Engineer: Which surface of the target does this nanobody cover? The target is a bacterial plasmid maintenance system killer protein.

Target sequence: MIQSFRSKETAKIFEGRFSRKFPRDIQQRALNKLRLIASVTQLETLKVPPSNHLEALRGDRTGQHSIRINQQWRICFIWKDGNAHDAEIIDYH

Starting nanobody: QLQLVESGGGLVQAGGSMRLSCAASRNIALMIAGWHRQAPGKQRELVAKILFDVTNYADSVKGRFTISRDNTKNTVYLQMNSLKVEDTAVYYCAAKDVVEKEDYWGQGTQVTVSS

Backbone model:
């Protein structure tokens, strides 16, 4: 389950609502990825499909993981005890 | 400020069913809603939680209990089927704001399952 969102706009996408903060063309895919994160109990399950590019982050995001929405946008989150925390859609060049 | 008020508790025979309701004083659609219970002499334990369409249950209640919500009524439900004596507890409604990370609790409703 997703236990928290870092931003209200990310939570809004998870609710299935349109957000002006994000490009229109990524929002359905972002919702699908957020629902996938919410439904899994093992982090490694997110390696499927391979296009997720599940990655442990470094630097100022050490302790976080990401999966890709596309080449530019990702969902970042903390994984703890089968749950995602502080889920956020990020513009990640 | 959020107020949560539970109702629907009472006495029921083992094998019976009961539905708990939790009325919220405002919209909780963006919150994790849930039910916890505390039996005498035990710690409070999670029973069920829901965020949008994703649900989690304690293993002891899986297949017997169902959490649901009606966001138009700001209400959360716990349908309890195949009740057992060990389900006897005070049941608390809870809500967690997933952005502000604040927890809210109801006052609780007693459920007593007799054999």

Analyst: It covers the target's N-terminal segment and neighbouring helical surfaces, along with a small patch from near the C-terminus. The structures are computed rather than measured, as is every verdict on whether a mutation strengthens binding, weakens it or leaves it alone. Numbering runs sequentially along each chain, with no antibody scheme.

Engineer: With the starting nanobody as the baseline, what do F52Y in CDR2 and V98S in CDR3 do?

Analyst: They give a predicted loss. In the baseline, F52 rests against target F14 and E15, while V98 lies along target Q3, S4 and F5, with a main-chain hydrogen bond to F5. The mutant cannot be placed reliably. Serine could keep that bond but offers less nonpolar surface, which may matter, though tyrosine's added hydroxyl could also be responsible.

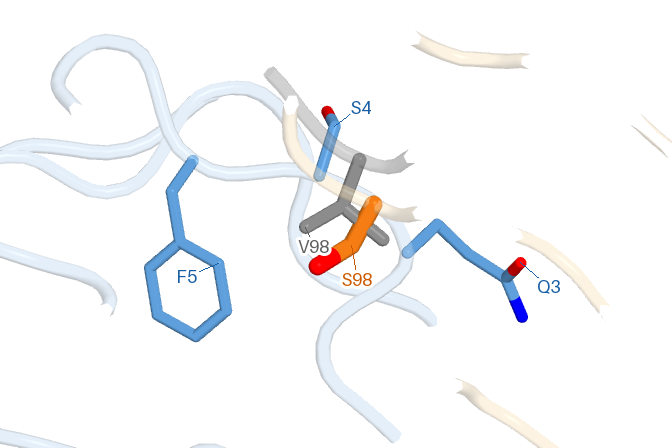
V98S beside target Q3, S4 and F5, with the old side chain gray, the new one orange and target residues blue. Dashes in these pictures mark polar contacts in a single prediction; only those that persist from model to model count as bonds in the text.

Engineer: How about T55K in CDR2 with E100G in CDR3?

Analyst: A loss is predicted here too. T55 only grazes target M1, as E100 does target K8, and the mutant's position is uncertain, so contacts explain little. Glycine might loosen the loop.

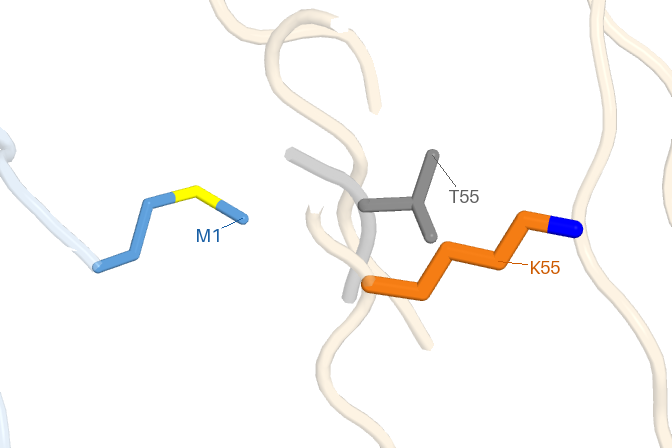
T55K near target M1.

Engineer: And I32H in CDR1 with T55V?

Analyst: Predicted binding is essentially unchanged. H32 keeps isoleucine's contact with target Q3 and adds hydrogen bonding to the backbone of I2 and Q3. V55 has no lasting contact, and binder L30 picks up target A11. The new interactions bring no net advantage, so neither mutation is kept.

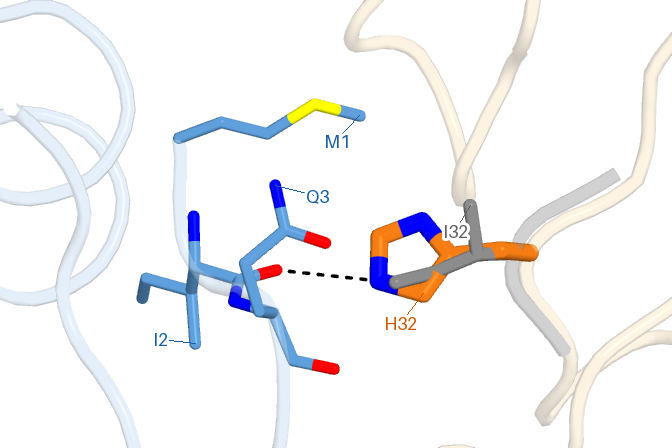
I32H with target M1, I2 and Q3.

Engineer: What happens with A29N in CDR1 and E100Q?

Analyst: The prediction is about level, and the baseline stays. A29 has no stable partner and E100 hardly reaches target K8, so there may be little to lose. The mutant's binding geometry is uncertain, however, which makes that reading tentative.

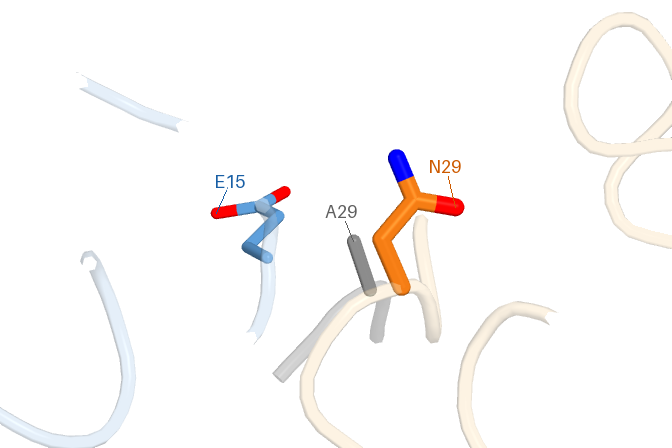
A29N shown with target E15.

Engineer: Suppose CDR2 takes F52V and V54I.

Analyst: That is a predicted gain, and this mutant becomes the baseline. V52 still touches target F14 but gives up phenylalanine's contact with E15. I54 sits against target A38, as valine does, and binder L51 now reaches target M1. A smaller residue at 52 and a larger one at 54 may let the loop settle better, but neither can be credited alone.

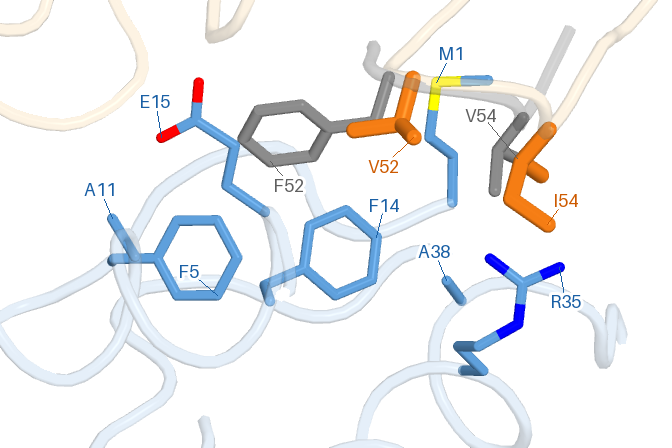
F52V and V54I among target residues including M1, F14, E15 and A38.

Engineer: From there, what about I54W with V98Y?

Analyst: The predicted loss is large. The baseline has I54 against target A38, and V98 against Q3 and F5, where the two backbones are hydrogen bonded. No dependable arrangement emerges for the mutant. Either aromatic ring could be too bulky for a spot that suits a compact, branched side chain.

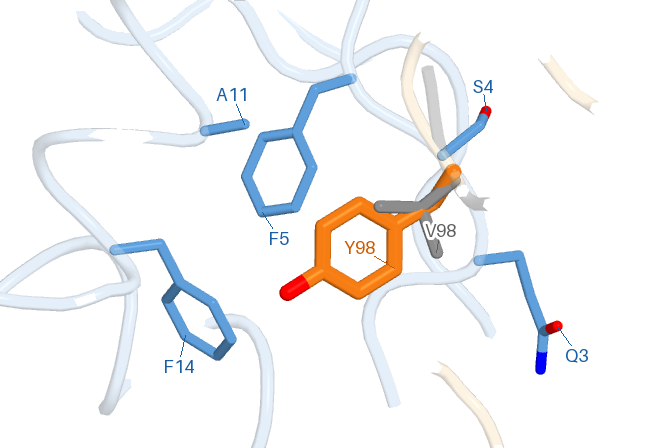
V98Y with target Q3, S4, F5, A11 and F14.

Engineer: How does L51W in CDR2 fare alongside V52F?

Analyst: It suffers a heavy predicted loss. L51 spans target M1 and F14, and V52 also leans on F14. The mutant's contacts are unresolved. Phenylalanine fits at 52 in the starting design, so crowding by tryptophan, alone or beside that ring, is a plausible cause.

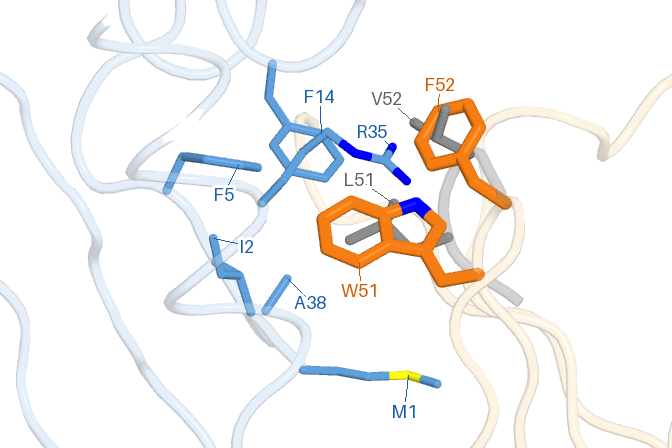
L51W and V52F amid target residues including M1, F14, R35 and A38.

Engineer: What of L30Y in CDR1 with I54Q?

Analyst: Again, a large predicted loss. Baseline L30 touches target A11 and E15, and I54 covers A38, but the mutant has no trustworthy placement. Glutamine would put a polar amide against alanine's methyl group, and tyrosine needs more room than leucine. Either could be costly.

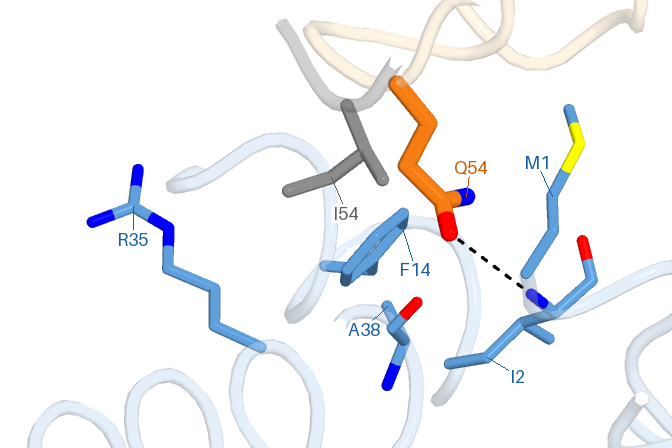
I54Q with target M1, I2, F14, R35 and A38.

Engineer: And D53S by itself, in CDR2?

Analyst: That single mutation brings a large predicted loss. D53 forms a salt bridge with target R35. The mutant's contacts are uncertain, but neutral serine cannot replace a carboxylate opposite arginine, which suggests that this charge pair helps anchor the loop.

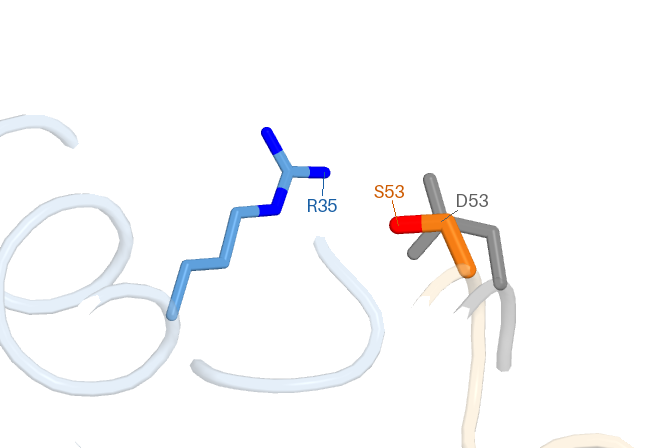
D53S beside target R35.

Engineer: What does L51T do alone?

Analyst: It produces a steep predicted loss. Leucine lies against target M1 and F14, both nonpolar, whereas the threonine mutant cannot be positioned with confidence. Threonine is shorter, more polar and branched closer to the backbone, so it probably fills that hydrophobic space poorly.

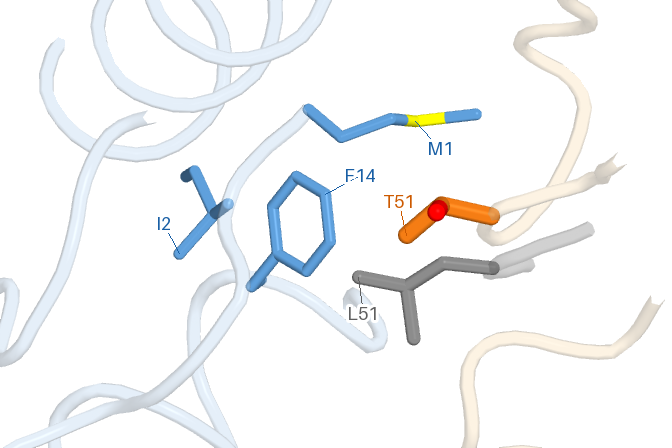
L51T with target M1, I2 and F14.

Engineer: How about L51K together with K96V in CDR3?

Analyst: A large loss is predicted. K96 merely brushes target Q3, while L51 has its contacts with M1 and F14. Burying a charge in that nonpolar patch is a likely penalty, though the mutant's geometry is unreliable and K96V may contribute.

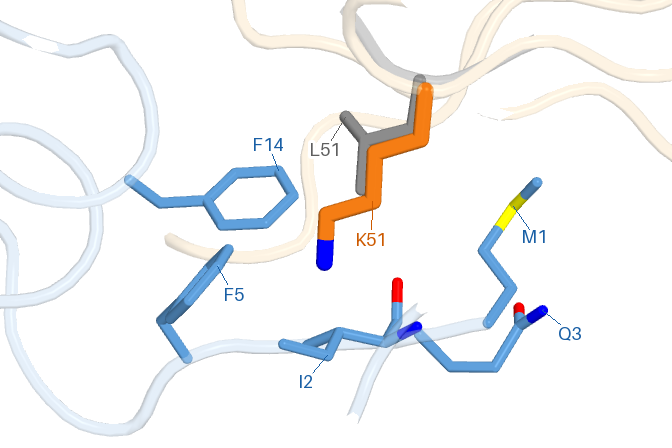
L51K, with the mutant laid onto the baseline's pose, near target M1, I2, Q3, F5 and F14.

Engineer: Does K101Y in CDR3 change anything?

Analyst: Yes, it causes a major predicted loss. K101 lies against target S4 and forms a salt bridge with D86. Where tyrosine would sit is unclear, but it lacks the positive charge, so losing that pairing is a reasonable explanation.

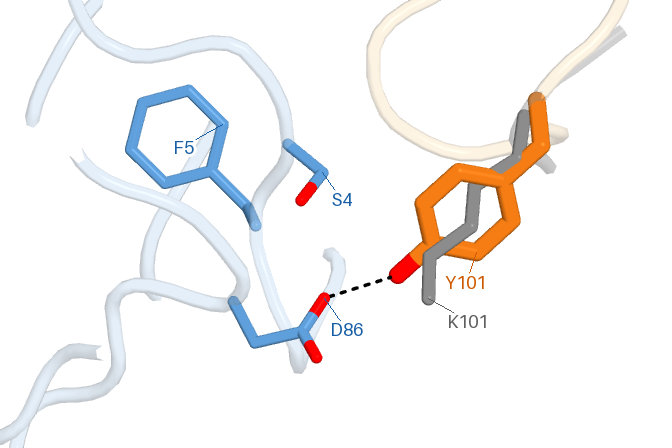
K101Y with target S4, F5 and D86.

Engineer: What comes of L51I with E100Y?

Analyst: The pair gives a large predicted loss. The baseline's contacts here are L51 with target M1 and F14, and a faint one between E100 and target K8. The mutant's cannot be established. Even moving leucine's branch point may spoil the fit, but the tyrosine prevents a firm conclusion.

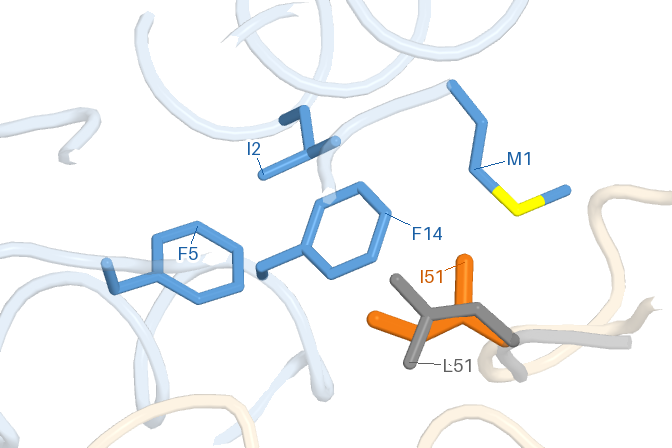
L51I beside target M1, I2, F5 and F14.

Engineer: And I50Y in CDR2 with E100W?

Analyst: This is a predicted loss. W100 lies against target K8, which glutamate scarcely reaches, while Y50 lacks even isoleucine's marginal contact with target M1. Those contacts don't account for the result, and they show that a mutant can add packing without coming out ahead.

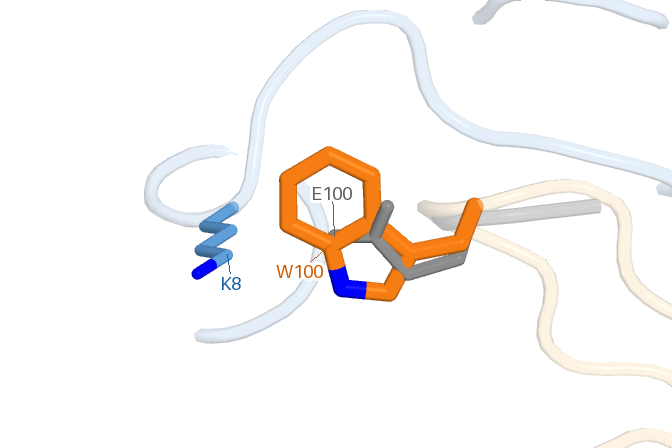
E100W next to target K8.

Engineer: What about V52L with K96R?

Analyst: A gain is predicted, and both mutations join the baseline. L52 keeps the contact with target F14. Where lysine only skims target Q3, R96 hydrogen bonds to its backbone and side chain, and binder I54 also gains target S39. Arginine's reach and hydrogen-bond donors may help, as may leucine's extra nonpolar surface, but their shares can't be separated.

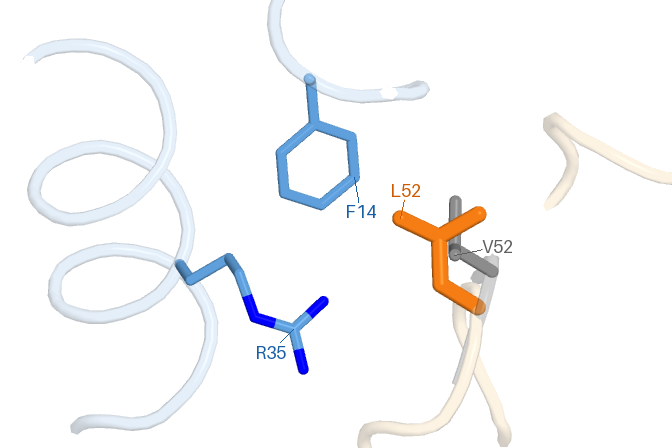
V52L with target F14 and R35.

Engineer: On that baseline, how do K49F and L51I in CDR2 fare?

Analyst: They bring a sharp predicted loss. K49 and L51 both rest on target M1, with L51 also on F14, and the mutant has no well-defined placement. Both replacements are hydrophobic, so nonpolar character alone seems insufficient around M1.

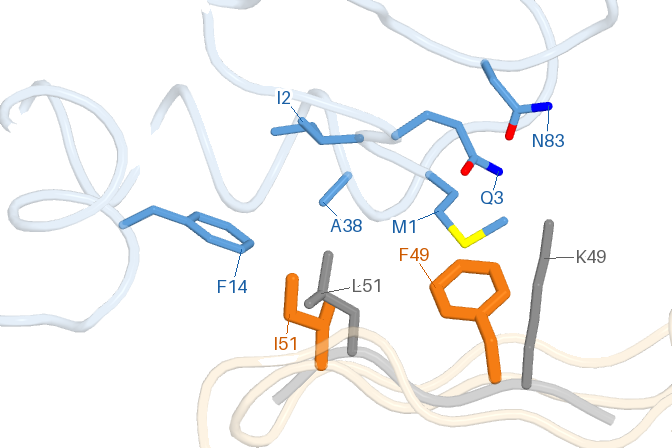
K49F and L51I among target residues including M1, F14 and N83.

Engineer: What does L30K do on its own?

Analyst: It yields a large predicted gain and is carried forward. L30 touches target A11, F14 and E15. Of these, K30 keeps only E15, but adds a salt bridge to it. Lysine can lay its hydrocarbon stem along glutamate while pairing with its charge, which apparently outweighs both the lost packing and the nearby positive charge of target R17.

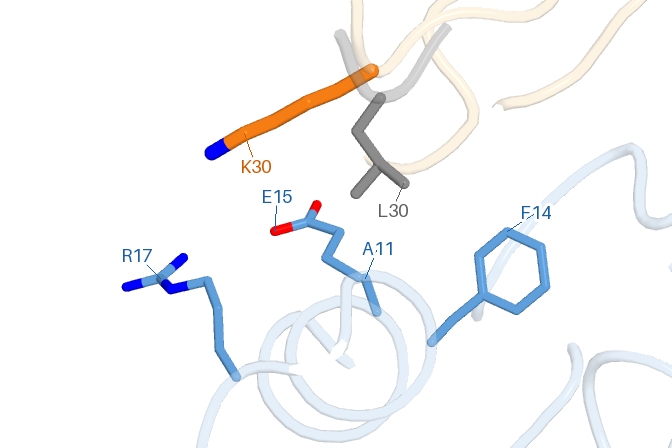
L30K with target A11, F14, E15 and R17.

Engineer: And I32S combined with K49F?

Analyst: The result is a large predicted loss. I32 contacts target M1 and Q3, whereas S32 holds on to neither. F49 still meets target M1 but lacks lysine's hydrogen bond to N83. The missing packing, the missing bond or both could explain it, and the baseline stands.

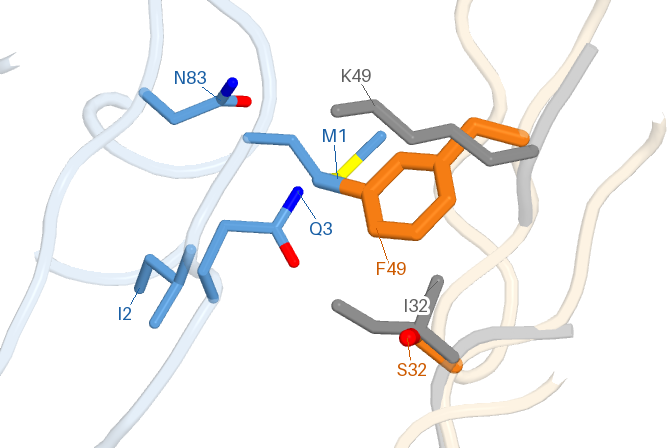
K49F and I32S with target M1, I2, Q3 and N83.

Engineer: Which design comes out best overall?

Analyst: The one that differs from the start by L30K, F52L, V54I and K96R. It shows a large predicted gain over the starting nanobody, and its interface is modelled with confidence.

Its sequence: QLQLVESGGGLVQAGGSMRLSCAASRNIAKMIAGWHRQAPGKQRELVAKILLDITNYADSVKGRFTISRDNTKNTVYLQMNSLKVEDTAVYYCAARDVVEKEDYWGQGTQVTVSS

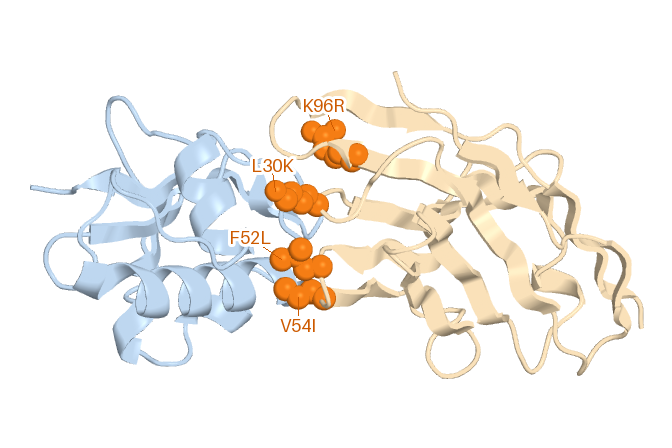
The whole final complex, with the target pale blue, the binder pale orange and side chains that differ from the start as orange spheres.

Engineer: So what does this target want from a binder?

Analyst: The predictions favor an aliphatic core in CDR2: L51 against target M1 and F14, L52 against F14, and I54 against F14, R35, A38 and S39. Around it they favor complementary charges, pairing binder K30 with target E15, binder D53 with target R35, and binder K101 with target D86. Those charges and L51 have the clearest support, because single mutations isolate them.

Along the target's N-terminal stretch, the favored design uses nonpolar I32, V98 and V99 for packing, with hydrogen bonds from R96 to the backbone of target Q3 and from V98 to that of F5. Binder K49 covers target M1 while bonding to N83. These preferences are less certain, resting on paired mutations or modelled contacts alone.

The predictions argue against replacing L51, removing the charge at 53 or 101, and adding aromatic bulk. Every mutant that introduces phenylalanine, tyrosine or tryptophan shows a predicted loss, although most also carry a second mutation. They favor moderately sized nonpolar side chains in the core, bordered by charges opposite to the target's own.